Target: YgjP-like metallopeptidase domain-containing protein, from bacteria: MAWALRLRVNPKIIRVQEMRRKWGSCSSSGIVTLALDLMEQDDSFQDYVIVHELLHLRFPTHGKMFKALMTAHVPGWRKHDINR

Starting nanobody, numbered sequentially along the chain: EVQLVESGGGLVQTGDSLRLSCAASGSNVNIERPAWFRQAPGKQRELVARVLILGIPVYADFAKVRFTISRDTAKQTVYLQMSSLRPEDTAVYYCAVRHRGREYWGQGTQVTVSS

Structure prediction before any mutation:
Amino acid sequence: MAWALRLRVNPKIIRVQEMRRKWGSCSSSGIVTLALDLMEQDDSFQDYVIVHELLHLRFPTHGKMFKALMTAHVPGWRKHDINR
Amino acid sequence: EVQLVESGGGLVQTGDSLRLSCAASGSNVNIERPAWFRQAPGKQRELVARVLILGIPVYADFAKVRFTISRDTAKQTVYLQMSSLRPEDTAVYYCAVRHRGREYWGQGTQVTVSS
Repeated sequence: MAWALRLRVNPKIIRVQEMRRKWGSCSSSGIVTLALDLMEQDDSFQDYVIVHELLHLRFPTHGKMFKALMTAHVPGWRKHDINR
Repeated sequence: EVQLVESGGGLVQTGDSLRLSCAASGSNVNIERPAWFRQAPGKQRELVARVLILGIPVYADFAKVRFTISRDTAKQTVYLQMSSLRPEDTAVYYCAVRHRGREYWGQGTQVTVSS
């Protein structure tokens, strides 16, 4: 609840399941899916994936505002790759 | 340097509720990203629940309706509230937390659900 207000996002569902090609995804219907094995990754990468997918609820592309919010919440995020 | 002790496991019947506790101790410990995992005999350890950045809880599919992860920061304790237990929930349940980027595990507590 508080995190949704802080990021100004309103996901319909956040779920965890096996994903082979991606660490996470965000559908246009508001479903955020996270990879099961993401739960065992290091903190900085977990944060990167989670904030990255949540922000796609508001920003479908990696524009200026997306990048600013990523930097604010996940300093150093550019070193990470969302793909496996 | 972080020690975790699970408790609250035991033998219960199908449909029962059970609350697992995980007490964290250690110098300057700060419970981060608390999680519960479980391992049934002959199976791989699997995620039950984890609390992520900003306090976001996530659950495995089998747990999302019936189980709730929570914590009491003042007591340095992590909980797993389990309801509507089924025989397939029989497993050793492990608490995990992170502290300064390292993950620490408890020894596990057995939960056995009889029909």

Both the structures and the verdicts on whether an edit raised, lowered or preserved binding came from computation, not from measurement.

## Round 1: R33S/L52Y

This round paired R33S, in the first binding loop (CDR1), with L52Y, in the second (CDR2). By the model, the double variant was much less likely to bind, so the parent stayed as it was. In the parent, the binder's Arg33 lay against the target's Asp43 and formed salt bridges with Asp43 and Asp47, while Leu52 packed on Met39 and Ile50. The model found no placement of the variant it could trust, so its new contacts can't be read. Serine carries no charge to answer the two aspartates, which may be part of the reason, but the round can't separate the two edits.

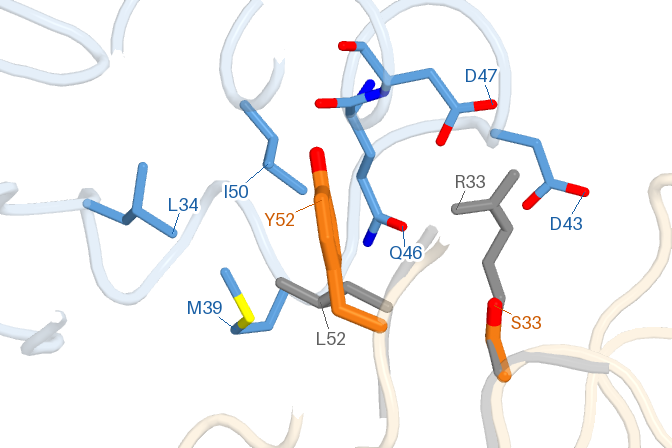
R33S and L52Y laid onto the parent's pose, with the old side chains in gray, the new ones in orange and target residues, including Met39, Asp43, Asp47 and Ile50, in blue. Throughout, dashed lines are the polar contacts of just the one model drawn; only those that persist from model to model count as bonds in the text.

## Round 2: L52W

Here L52W stood alone, again in CDR2. Predicted binding was much weaker, and the edit was dropped. Leu52 had been sitting on the target's Met39 and Ile50, a greasy contact of modest size. With tryptophan there, the model could not settle on a reliable pose. Tryptophan is also greasy, so its bulk is the likelier problem, though that is an inference.

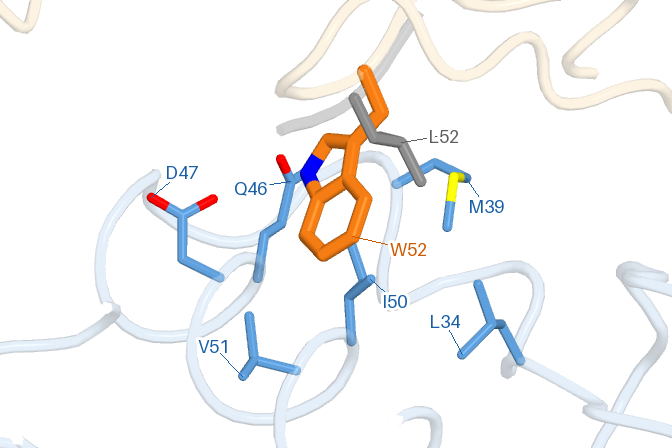
L52W laid onto the parent's pose, near the target's Met39, Ile50 and Val51.

## Round 3: L52T/V58I

L52T was tried together with V58I, both in CDR2. Computed binding went down sharply, and the parent was kept. Before the edits, Leu52 packed on the target's Met39 and Ile50, and Val58 on Val16 and Met39. Afterwards neither residue had a dependable position. Threonine brings a polar hydroxyl to a greasy contact, which may have hurt; isoleucine is only slightly larger than valine, but its share of the result is unknown.

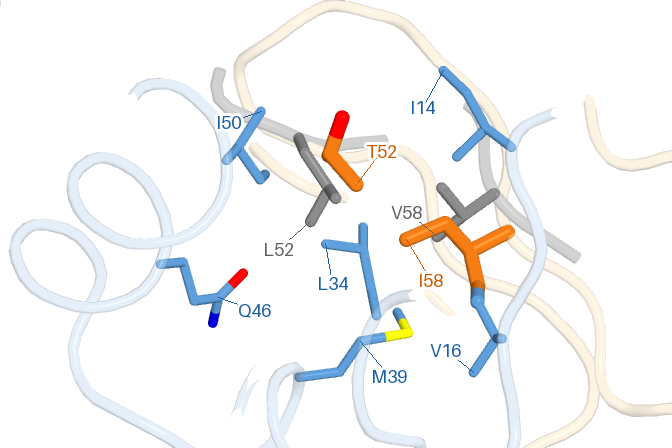
L52T and V58I beside the target's Val16, Met39 and Ile50.

## Round 4: I56T

I56T changed a single CDR2 residue. The variant was much less likely to bind, by the model, and was not carried forward. In the parent, Ile56 packed on the target's Trp3, a large aromatic residue in a helix. No trustworthy pose came back for the threonine version. A plausible reason is polarity: threonine is less greasy than isoleucine and suits a contact with tryptophan less well.

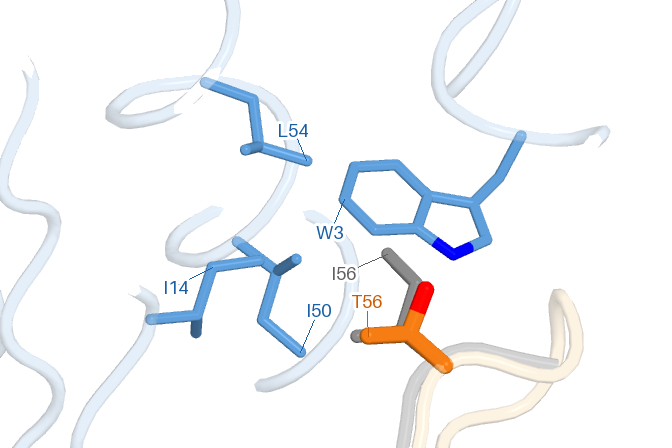
I56T laid onto the parent's pose, facing the target's Trp3 and Ile14.

## Round 5: N30T/L52P

N30T, in CDR1, came with L52P, in CDR2. Predicted binding was far weaker, and the parent stood. Asn30 had no lasting contact with the target, whereas Leu52 packed on Met39 and Ile50. The variant's pose was too uncertain to show what replaced that packing. Proline has a smaller side chain than leucine and may have filled the spot less well, but N30T can't be cleared of blame.

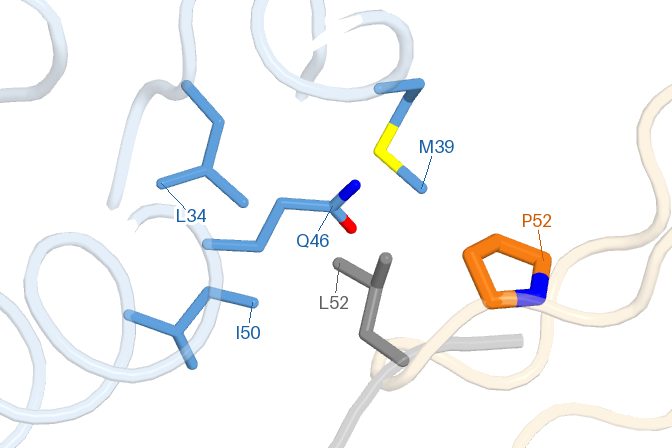
L52P near the target's Met39 and Ile50.

## Round 6: P57E

P57E swapped a CDR2 proline for a glutamate. Computed binding went up, and the variant became the new parent. Neither the old proline nor the new glutamate held a steady contact with the target. The contacts at this position therefore don't explain the gain, and it is safer to leave it unexplained than to invent a partner for the glutamate.

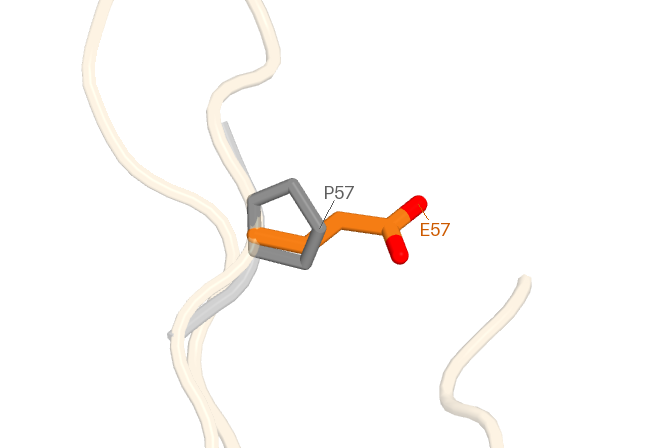
P57E, with no target residue close enough to be drawn.

## Round 7: R33P/G55R

R33P, in CDR1, was combined with G55R, in CDR2. The pair was much less likely to bind, by the model, so the parent with Glu57 remained. In that parent, Arg33 packed on the target's Asp43, made salt bridges with Asp43 and Asp47, and hydrogen-bonded to Gln46. Gly55 only grazed Trp3. The variant gave no pose firm enough to interpret. Proline has no charge with which to replace arginine's salt bridges, a likely handicap, although the new arginine at 55 may have contributed too.

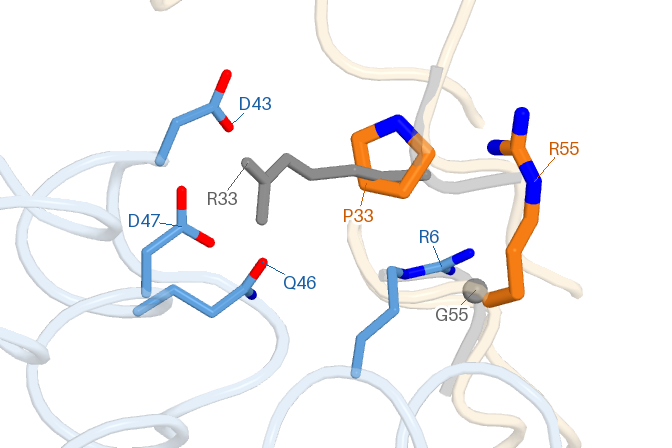
R33P and G55R laid onto the parent's pose, with the target's Asp43, Gln46 and Asp47 among the residues drawn.

## Round 8: I53G/R98T

I53G, in CDR2, was joined by R98T, in the third loop (CDR3). Predicted binding fell steeply, and both edits were discarded. Ile53 had packed on the target's Asp47, Ile50 and Val51; Gly53 was left with a hydrogen bond from its own backbone to Gln46. Arg98 had used its side chain to hydrogen-bond to the backbone of Gln41 and to form a salt bridge with Asp43, while Thr98 made only a slight contact with Met39. Elsewhere, the binder's Leu54 stopped packing on Leu7, and Glu32 no longer sat near Asp43. The losses of greasy surface and of positive charge both fit the result, but their shares can't be divided.

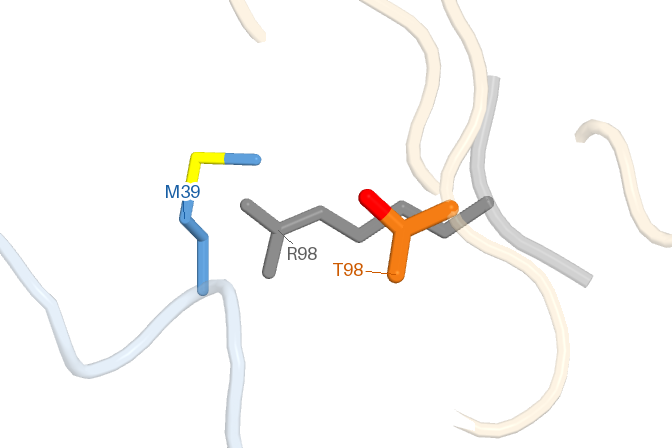
R98T, with the old binder laid onto the new pose, beside the target's Met39.

## Round 9: L54P

L54P was a lone edit in CDR2. It made computed binding much weaker, so the parent was retained. Leu54 had packed on two residues of a target helix, Trp3 and Leu7. With proline in its place, the model offered no convincing pose. Proline's smaller side chain probably covers less of that greasy surface.

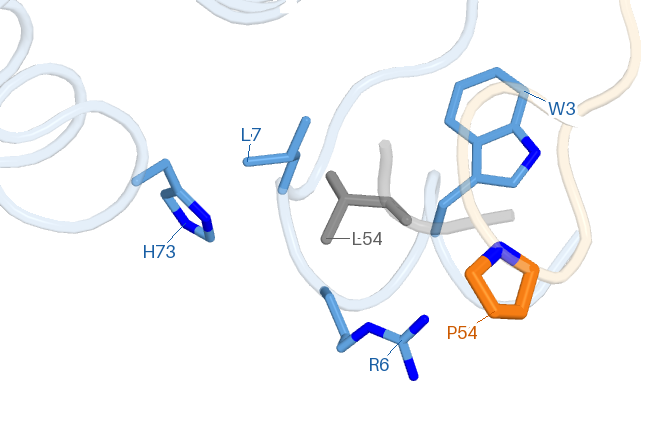
L54P laid onto the parent's pose, near the target's Trp3, Leu7 and His73.

## Round 10: E32H/R33K

E32H and R33K changed two neighbors in CDR1. Together they made the design more likely to bind, by the model, and both were carried into the new parent. Glu32 had sat close to the target's Asp43, an unfavorable pairing of like charges; His32 formed a hydrogen bond with that aspartate instead. Lys33 kept all of Arg33's contacts: packing on Asp43, salt bridges with Asp43 and Asp47, and a hydrogen bond to Gln46. Ile56 also gained packing on Ile14. Relief of the charge clash is a reasonable explanation, though the two edits were never tested apart.

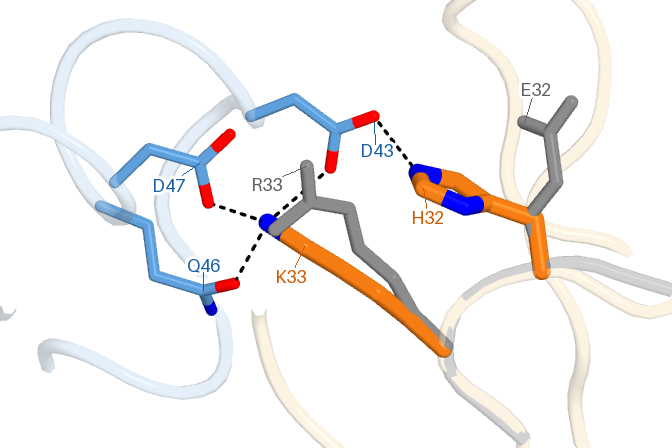
E32H and R33K facing the target's Asp43, Gln46 and Asp47.

## Round 11: L52V/L54F

L52V and L54F were made together in CDR2. Predicted binding was stronger, and the double variant became the parent. Val52 kept Leu52's packing on the target's Met39 and Ile50. Phe54 held on to Trp3 and Leu7 and added Val51, Leu54 and His73 of the target. Around them, the binder's Phe37 gained packing on Glu40 and Val58 on Met39, while Ile53 lost its contact with Val51. The larger aromatic ring at 54 probably covered more greasy surface, but the improvement belongs to the pair.

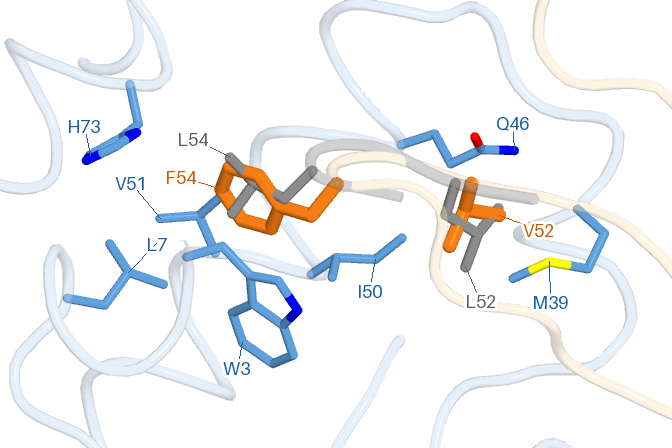
L52V and L54F against target residues including Trp3, Leu7, Met39, Ile50 and His73.

## Round 12: I53V

I53V trimmed one CDR2 side chain. Computed binding went down, plainly but not drastically, and the parent kept its isoleucine. Both residues packed on the target's Asp47 and Ile50, so the list of contacts shows no difference. Valine is slightly smaller, and the same contacts may simply have been less well filled.

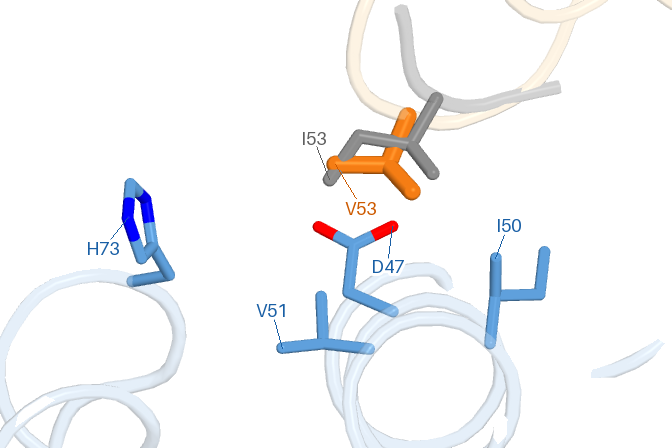
I53V near the target's Asp47, Ile50 and Val51.

## Round 13: I56S

I56S put a serine into CDR2. The result was a variant much less likely to bind, by the model, and the parent was unchanged. Ile56 had packed on the target's Trp3 and Ile14. The serine version had no pose worth reading in detail. Serine is small and polar, a probable mismatch for two greasy partners.

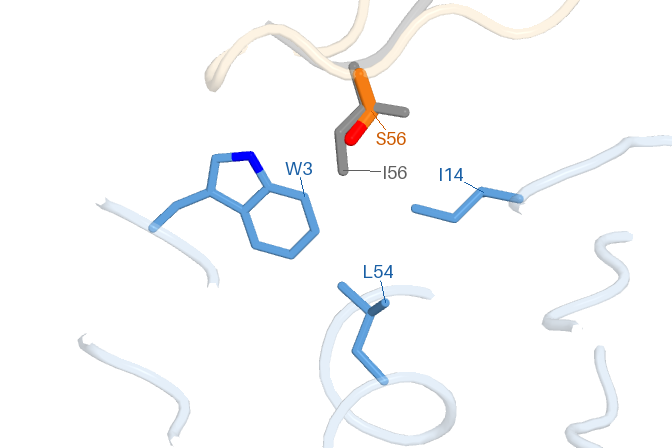
I56S laid onto the parent's pose, with the target's Trp3, Ile14 and Leu54.

## Round 14: I53E/R98N

I53E, in CDR2, was paired with R98N, in CDR3. Predicted binding was much weaker, and neither edit was kept. Ile53 had packed on the target's Asp47 and Ile50. The Arg98 side chain had hydrogen-bonded to the backbones of Met39 and Gln41 and formed a salt bridge with Asp43. No dependable pose showed what followed. The pair added a negative charge near Asp47 and removed a positive one near Asp43, so charge is the likely cause, without telling which edit cost more.

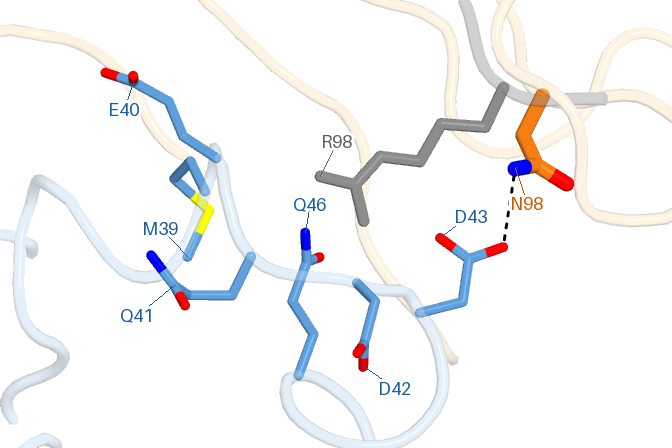
R98N near the target's Met39, Gln41 and Asp43.

## Round 15: F54L/I56F

F54L and I56F effectively moved the aromatic ring from one CDR2 position to another. Computed binding dropped a long way, and the parent held. Leu54 kept the target's Leu7 and His73 but lost Trp3, Val51 and Leu54. Phe56 kept Ile14, gained Pro11 and Leu54, and gave up Trp3. Ile53 regained Val51, but the binder's Arg45 lost its salt bridge with Glu40. Between them, the two edited residues no longer packed on Trp3, which may explain much of the drop.

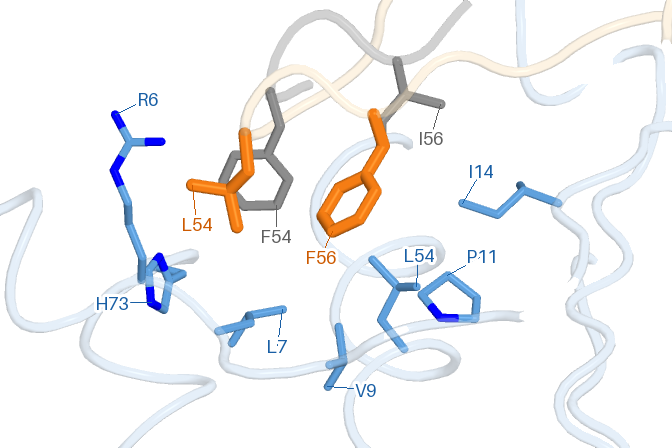
F54L and I56F among target residues including Leu7, Pro11, Ile14, Leu54 and His73.

## Round 16: F54M/I56W

F54M and I56W changed the same two CDR2 positions. The variant was much less likely to bind, by the model, and was set aside. Met54 still packed on the target's Trp3 and Leu7 but lost Val51, Leu54 and His73. Trp56 packed on Pro11, Ile14 and Leu54 instead of Trp3 and Ile14. Ile53 gained Val51, yet three polar contacts disappeared: Lys33 to Gln46, Arg45 to Glu40, and the Arg98 side chain to the backbone of Met39. Tryptophan's bulk at 56 may have shifted the binder, though the edits can't be separated.

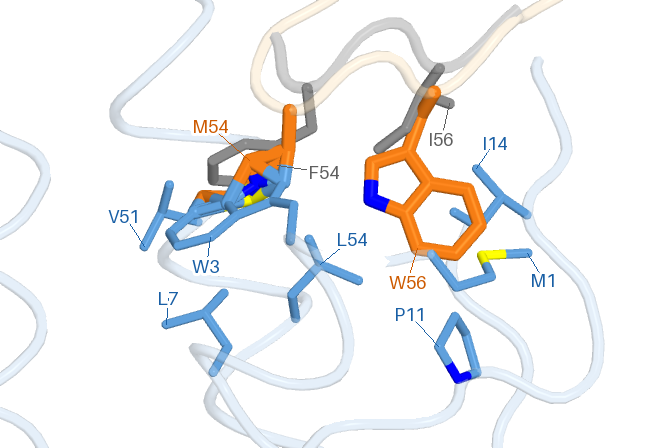
F54M and I56W near the target's Trp3, Leu7, Pro11, Ile14 and Leu54.

## The best design

The parent from round 11 finished as the best design, with E32H, R33K, L52V, L54F and P57E. Its predicted binding was far stronger than that of the starting nanobody.

Final sequence: EVQLVESGGGLVQTGDSLRLSCAASGSNVNIHKPAWFRQAPGKQRELVARVVIFGIEVYADFAKVRFTISRDTAKQTVYLQMSSLRPEDTAVYYCAVRHRGREYWGQGTQVTVSS

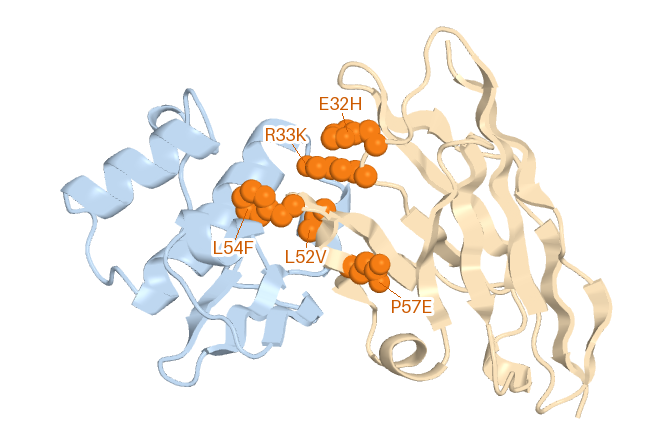
The whole final complex, with the target in pale blue, the binder in pale orange and the side chains that differ from the start as orange spheres.

## What this target wants from a binder

The predictions favor positive charge opposite the target's Asp43 and Asp47. At binder position 33, arginine and lysine both served; serine and proline did badly, though always alongside another edit. Arg98 looks valuable too, but its replacements were tried only with changes at 53. At 32, histidine is favored over glutamate, with the caveat that it arrived with R33K.

CDR2 needs greasy side chains of fitting size. Position 52 accepted leucine and valine, while tryptophan alone failed badly, as did tyrosine, threonine and proline in company. At 53, isoleucine beat valine directly. Position 54 favors phenylalanine over the target's Trp3 and Leu7, although that gain came with L52V; proline failed there alone. Position 56 favors isoleucine: threonine and serine each failed alone, and the larger aromatics failed alongside changes at 54.

What to avoid, then, is polar residues at 56, oversized ones at 52 and, more tentatively, negative charge facing the aspartates. Glutamate at 57 is favored as well, for reasons the contacts do not reveal.